# Mutating an antibody Fv against an ArnR1-like protein

The target is an ArnR1-like winged helix-turn-helix domain-containing protein.

Target sequence: MRRSKLEMYIDILEVLSMKGPLKLTHIMYRSNVNCNVLKDQLEFLIKNNMVEERILRREKIVYAISQRGITVLKTFREIKSVFPEEESNQLPPL

Starting Fv, numbered sequentially along each chain: VH: QVHLVQSGSELKKPGASVKVSCKASGYTSSIKFIKWVRQAPGQGLEWMGWIFTAIGIGAYAQGFTGRFVFSLDTSVDTAFLEISSLKTEDTGIYYCATILYDSSSGSSDDVKITEVWGRGTLVTVSS VL: QSVLTQPPSASGTPGQSVNISCSGSSSNIGNKYVYWYQQLPGTAPKLLIYRNKYRPSGVPDRFSGSKSDTSASLAISGLRSEDEADYYCATYGDGLFYQLFGGGTKLTVL

The structures and binding effects below are model predictions, and experiments could show something different.

1. What does VH Ile55Asn + VL Gly95Ala do to the starting design? Predicted binding is much weaker, so the starting design remains the incumbent. VH Ile55, in CDR-H2, lies against target Met50 and Val72, while the backbone of VL Gly95, in CDR-L3, hydrogen-bonds to target Glu85. The mutant cannot be placed reliably, so its contacts are unknown. A polar asparagine plausibly suits those hydrophobic neighbors poorly, but this round cannot separate the mutations.

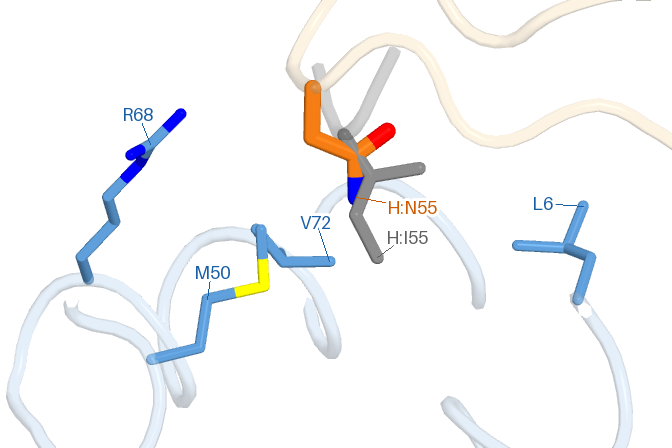
VH Ile55Asn is overlaid on the earlier pose, with the old side chain in gray, the new one in orange, and target Leu6, Met50, Arg68 and Val72 in blue. These views use one predicted model apiece and draw its polar contacts as dashes; a bond that most other predictions lack is treated as absent in the text.

2. How does VL Gly95Ala fare alone? Predicted binding is about the same, and the incumbent stays. Alanine gives up the backbone hydrogen bond to target Glu85 and just grazes target Glu7, while VH Tyr101 replaces VH Ser103 as a hydrogen-bond partner of target Glu78. This tolerance points to VH Ile55Asn as the likely cause of the loss in round 1.

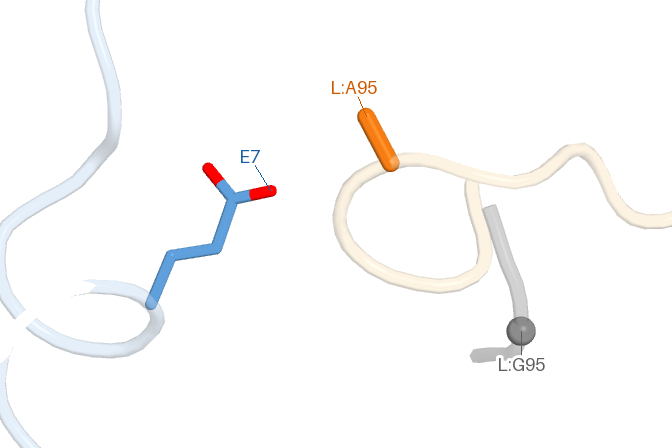
VL Gly95Ala appears near target Glu7, with the old binder overlaid on the new pose.

3. What follows from VH Phe33Ile + VH Ile57Val? The modelled interaction gets stronger, and this mutant becomes the incumbent. In CDR-H1, VH Phe33 rests on target Ile79 and Phe83, whereas isoleucine only brushes Ile79. In CDR-H2, VH Val57 keeps isoleucine's contacts with target Leu6, Tyr9 and Phe44. VH Phe52 also reaches target Val72, and VH Tyr101 hydrogen-bonds to target Glu78. Smaller hydrophobic side chains may let their neighbors settle closer, though neither mutation can take the credit from this round alone.

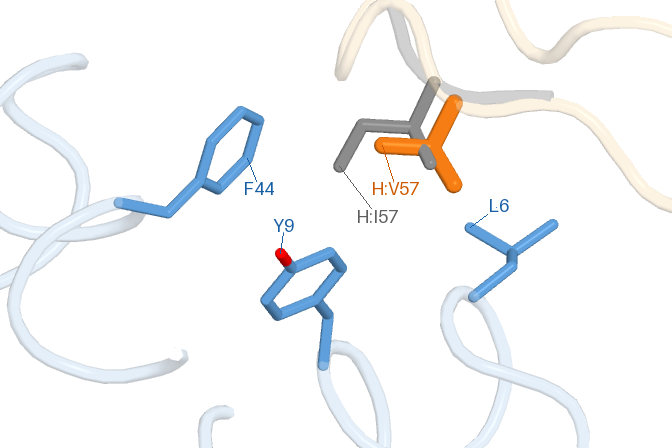
VH Ile57Val is shown beside target Leu6, Tyr9 and Phe44.

4. What is the effect of VH Phe52Ile? The mutation is computed to be unfavorable and is dropped. This CDR-H2 phenylalanine spans target Leu6, Val72, Thr75, Phe76 and Ile79, of which isoleucine retains only Phe76. VH Ile33 and VH Ala59 gain packing against target Ile79 and Leu6 respectively, but that apparently cannot replace a broad ring on this largely hydrophobic helical surface.

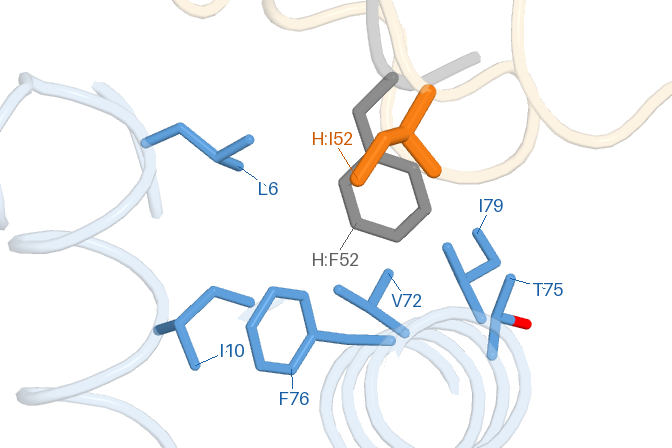
VH Phe52Ile is drawn with target Leu6, Ile10, Val72, Thr75, Phe76 and Ile79.

5. And a larger ring, with VH Phe52Trp? Predicted binding is weaker, so phenylalanine stays. Tryptophan keeps contact with target Leu6, Val72, Thr75 and Phe76, but trades Ile79 for Ile10. Together with round 4, this suggests that the site prefers the particular size and shape of phenylalanine.

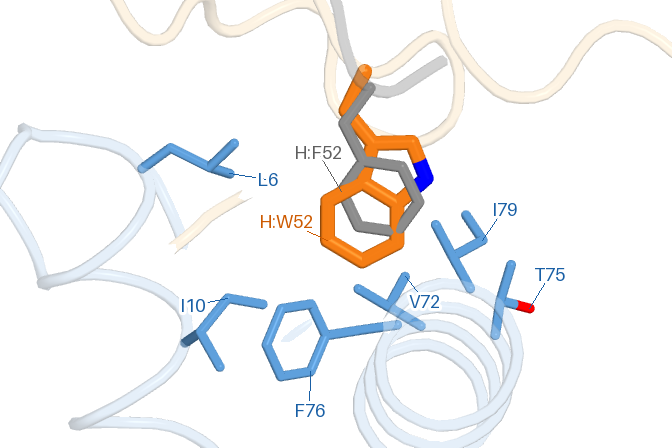
VH Phe52Trp appears among target Leu6, Ile10, Val72, Thr75, Phe76 and Ile79.

6. What happens with VL Arg51Ser? The modelled interaction is essentially unchanged, and arginine is retained. In the incumbent, this CDR-L2 residue hydrogen-bonds to the backbone of target Val82. The short serine has no lasting contact, while VH Ile33 settles against target Ile79. The arginine's bond seems dispensable here.

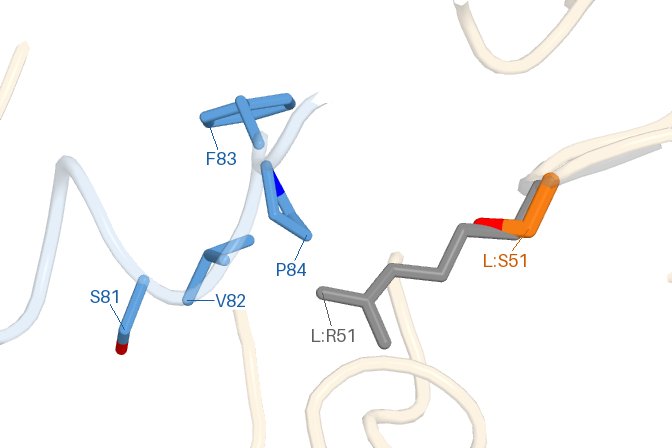
VL Arg51Ser is shown near target Ser81, Val82, Phe83 and Pro84.

7. How does VH Tyr101Trp compare with the incumbent? It is computed to be favorable and is carried forward. Like tyrosine, tryptophan at this CDR-H3 position hydrogen-bonds to target Glu78 and lies along Glu78, Ile79 and Val82. VH Ile33 also gains packing against target Ile79. Since the ring's partners are the same, the benefit may come from the larger indole covering the helix more fully while still offering a hydrogen-bond donor.

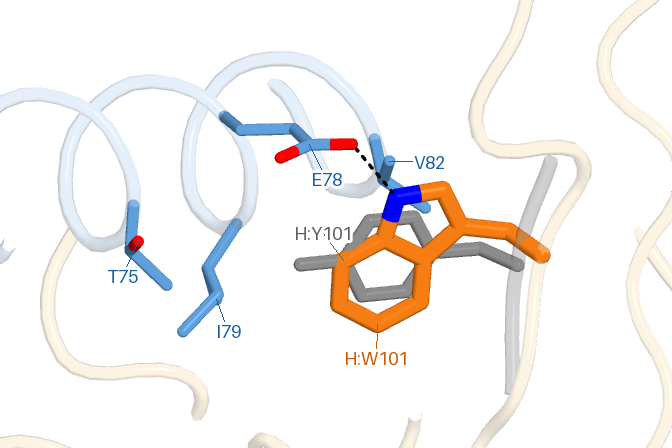
VH Tyr101Trp is drawn beside target Thr75, Glu78, Ile79 and Val82.

8. What comes of VH Val57Gly? The modelled interaction gets much weaker, and valine stays. Its contacts with target Leu6, Tyr9 and Phe44 vanish with the side chain, and VH Ile33 loses its packing against target Ile79. New contacts elsewhere, including VH Trp101 with target Phe83, do not compensate. Glycine probably leaves a hydrophobic patch uncovered and may also loosen the loop.

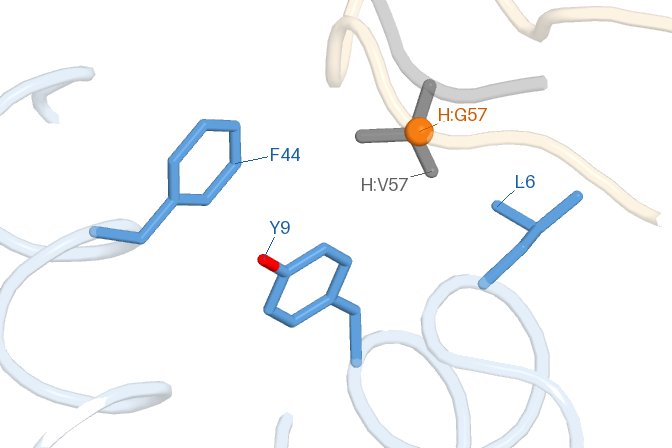
VH Val57Gly appears with target Leu6, Tyr9 and Phe44.

9. What does VH Trp50Leu + VL Asn31Val bring? The pair is computed to be roughly neutral and is not kept. In CDR-H2, leucine loses tryptophan's contact with target Leu6, and VH Phe52 loses target Val72 and Thr75. In CDR-L1, where asparagine only skims target Glu86, valine rests against it and forms a backbone-to-backbone hydrogen bond with target Glu87. Gains and losses may cancel, or each mutation may matter little.

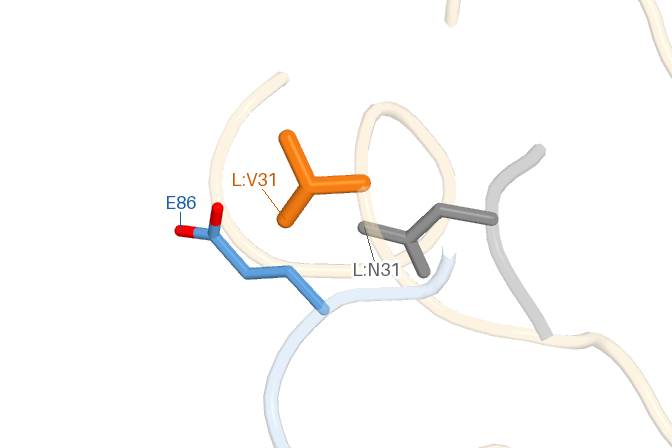
VL Asn31Val is shown next to target Glu86.

10. How does the design respond to VH Trp101Asn? Predicted binding is much weaker, so tryptophan remains. Asparagine still touches target Val82, but loses the hydrogen bond to Glu78 and the packing against Glu78 and Ile79. Although its amide can donate hydrogen bonds, it probably lacks the reach and broad surface that tyrosine and tryptophan bring to this helix.

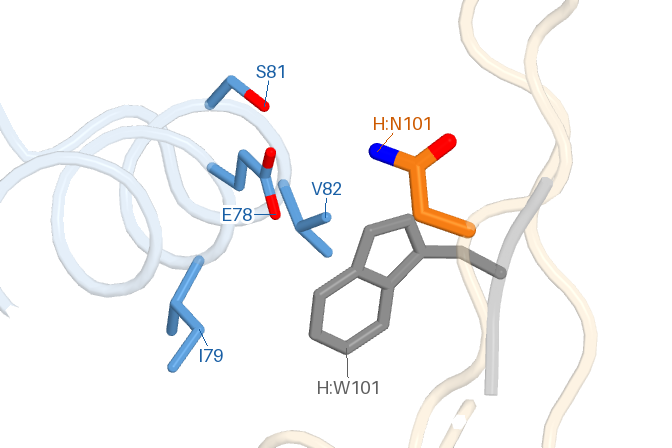
VH Trp101Asn is drawn with target Glu78, Ile79, Ser81 and Val82.

11. What about VL Tyr33Met? Predicted binding hardly moves, and the incumbent stands. The CDR-L1 tyrosine leans on target Pro84, whereas methionine makes only glancing contact with Pro84 and Glu86. VL Asn52 gains a hydrogen bond to target Glu86. This target loop may be adaptable enough to exchange one contact for another at little cost.

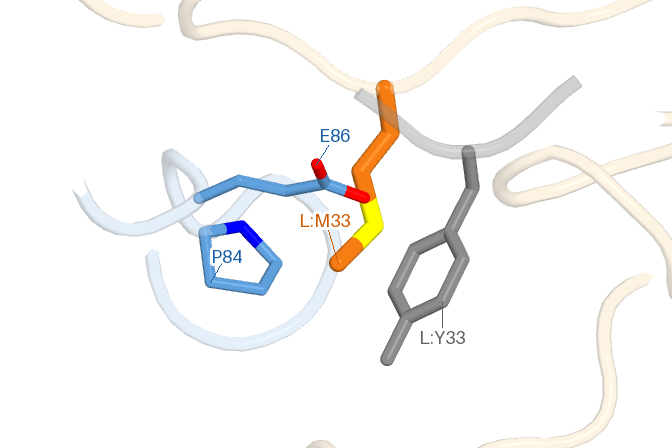
VL Tyr33Met appears beside target Pro84 and Glu86.

12. Where does VH Lys32Gly lead? The modelled interaction gets weaker, and lysine is retained. This CDR-H1 side chain lies against target Thr75, while glycine has no persistent contact. VH Phe52 also loses touch with target Val72. Lysine seems to contribute through packing, and a flexible glycine could also unsettle the neighboring loop.

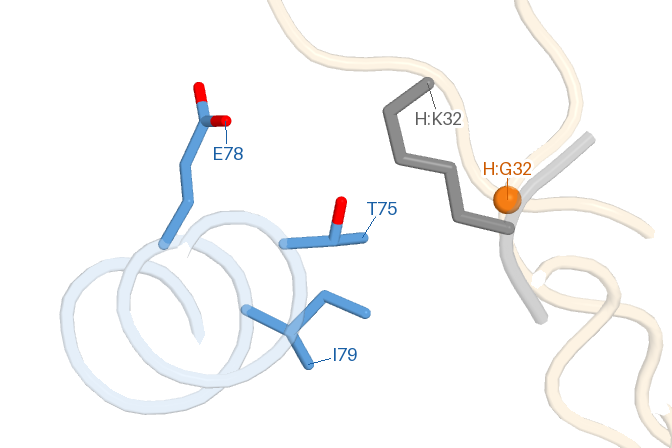
VH Lys32Gly is shown with target Thr75, Glu78 and Ile79.

13. What happens when VH Ile33Phe restores the starting residue? The reversal is computed to be unfavorable, so isoleucine stays. Isoleucine sits against target Ile79, but phenylalanine now finds no stable contact. VH Phe52 loses target Val72, the contact it acquires in round 3. This isolates a preference for isoleucine in the current design, perhaps because the bulkier ring disturbs its neighbors' fit.

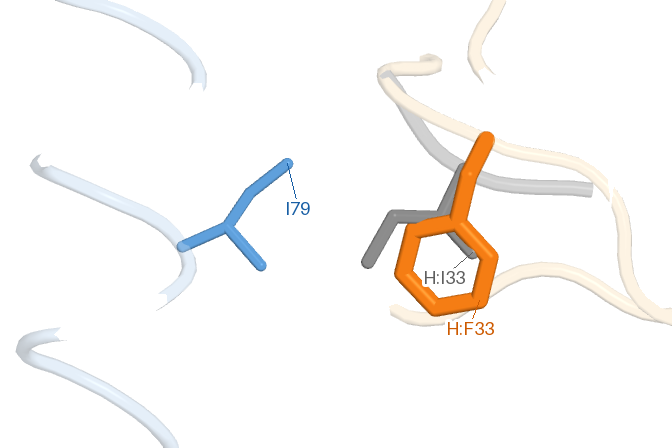
VH Ile33Phe is drawn near target Ile79.

14. How does VH Ile55Val + VL Asp94Val turn out? Predicted binding is weaker, and neither mutation is kept. In the incumbent, VH Ile55 contacts target Tyr9, Phe44 and Met50. Valine keeps Met50 and adds Val72, but loses the aromatic partners. In CDR-L3, VL Val94 packs against target Glu85, replacing a close approach of negative charges. Lost packing at VH position 55 may outweigh that relief, but the pair leaves the cause uncertain.

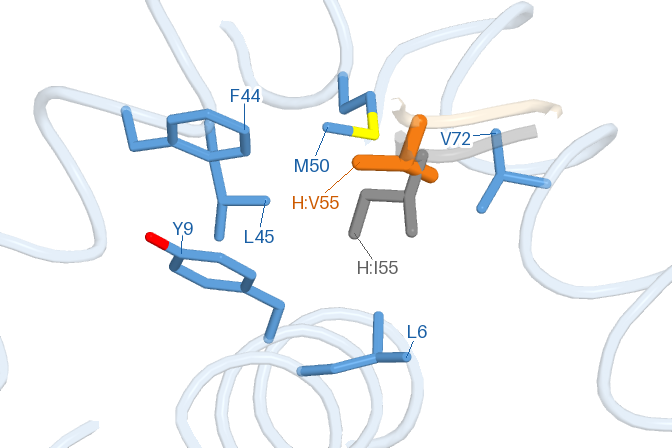
VH Ile55Val appears among target Leu6, Tyr9, Phe44, Leu45, Met50 and Val72.

15. What is the effect of VL Asp94Gly? Predicted binding is stronger, making this the new incumbent. Aspartate places a negative charge near target Glu85, whereas glycine has no sustained target contact. VL Asn31 gains a backbone-to-backbone hydrogen bond with target Glu87, VL Asn52 also hydrogen-bonds to it, and VH Trp101 reaches target Phe83. Removing the repulsion plausibly helps the acidic target loop settle against VL, a benefit that the accompanying mutation could mask in round 14.

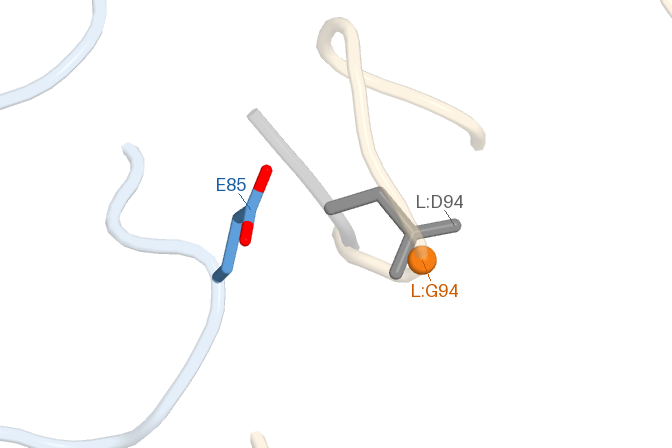
VL Asp94Gly is shown beside target Glu85.

16. What does VH Asp102Thr do? It is computed to be about neutral, and the incumbent is unchanged. Neither residue at this CDR-H3 position makes lasting contact with the target. Removing a negative charge apparently offers little when that charge has no acidic target residue close by.

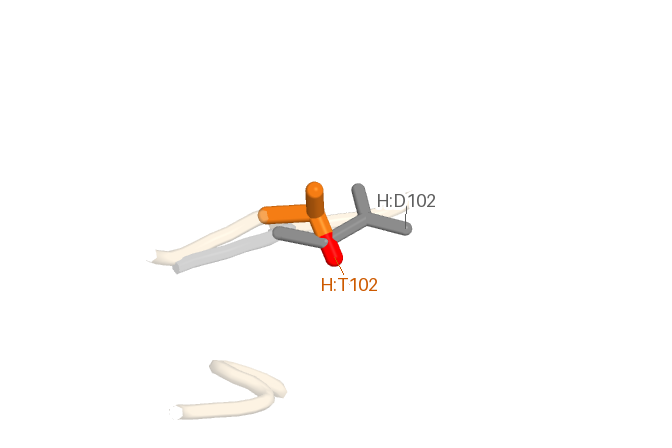
VH Asp102Thr is shown with no target residue near enough to draw.

17. How does VH Val57Phe fare? The mutation is computed to be strongly unfavorable and is discarded. Phenylalanine retains valine's contacts with target Leu6, Tyr9 and Phe44 and adds Lys5, so the local contacts do not explain the loss. Farther away, VH Ile113 loses target Phe83, and VL Asn31 and VL Tyr33 lose target Glu87. The ring may be too bulky for this site, shifting the target across the interface.

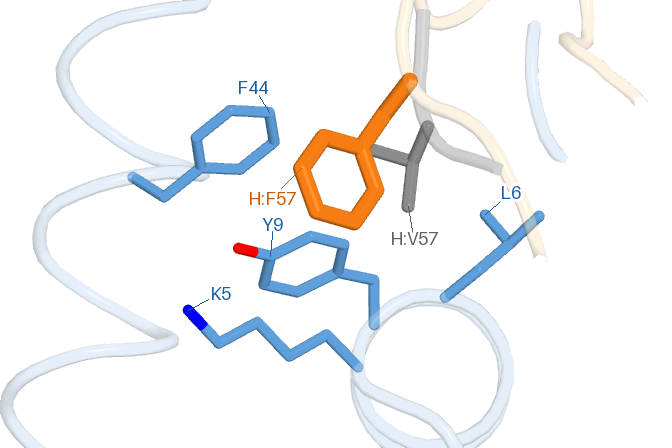
VH Val57Phe is drawn with target Lys5, Leu6, Tyr9 and Phe44.

18. What follows from VH Ile55Thr? The modelled interaction gets weaker, and isoleucine stays. Threonine keeps target Met50 but loses Tyr9 and Phe44. Contacts along the target loop also rearrange, with VL Asn31 and VL Tyr33 losing target Glu87. Threonine is branched like isoleucine but shorter and more polar, so this result, alongside rounds 1 and 14, suggests that the position needs both reach and hydrophobicity.

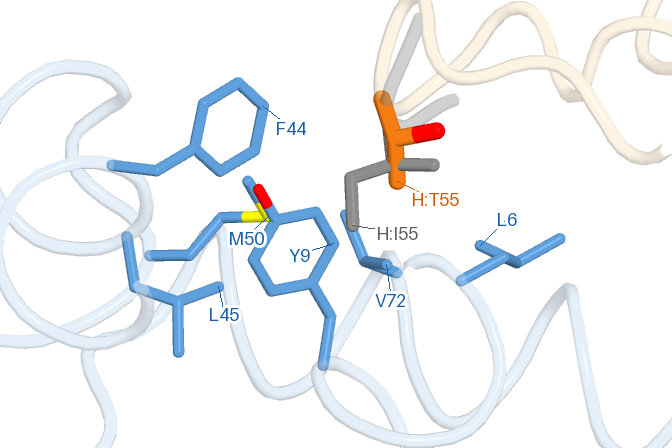
VH Ile55Thr appears with target Leu6, Tyr9, Phe44, Leu45, Met50 and Val72.

The best design is the incumbent from round 15, carrying VH Phe33Ile + VH Ile57Val + VH Tyr101Trp + VL Asp94Gly. Its predicted binding is much stronger than that of the starting design, and its interface is modelled with confidence.

Final sequence: VH: QVHLVQSGSELKKPGASVKVSCKASGYTSSIKIIKWVRQAPGQGLEWMGWIFTAIGVGAYAQGFTGRFVFSLDTSVDTAFLEISSLKTEDTGIYYCATILWDSSSGSSDDVKITEVWGRGTLVTVSS VL: QSVLTQPPSASGTPGQSVNISCSGSSSNIGNKYVYWYQQLPGTAPKLLIYRNKYRPSGVPDRFSGSKSDTSASLAISGLRSEDEADYYCATYGGGLFYQLFGGGTKLTVL

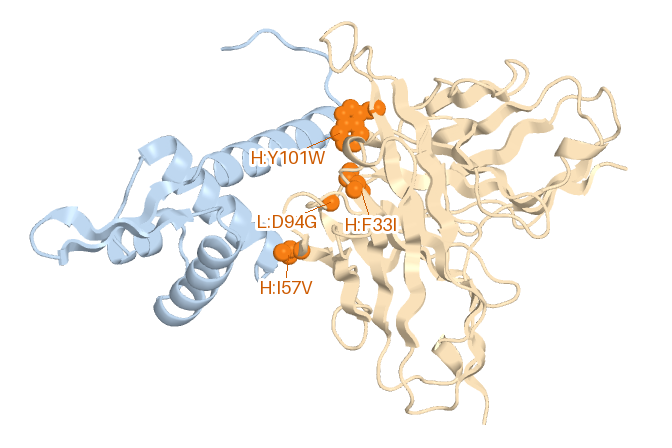
The whole final complex shows the target in pale blue and the binder in pale orange, with side chains that differ from the start as orange spheres.

Against this target, the predictions favor closely fitted hydrophobic side chains from VH on the helices. VH position 52 does best with phenylalanine across target Leu6, Val72, Thr75, Phe76 and Ile79. Isoleucine at VH 55 and valine at VH 57 suit the patch around target Tyr9 and Phe44. VH 101 favors a large aromatic hydrogen-bond donor, with tryptophan bonding to target Glu78 and covering Ile79, Val82 and Phe83. VH Lys32 and VH Ile33 add support at target Thr75 and Ile79.

Along the target's acidic loop, the predictions favor removing the negative charge at VL 94, with glycine the replacement supported on its own. The other VL positions tested appear more tolerant. The changes to avoid, by these predictions, are isoleucine or tryptophan at VH 52, shorter or polar residues at VH 55, glycine or a bulky ring at VH 57, a small polar residue at VH 101, glycine at VH 32 and phenylalanine at VH 33.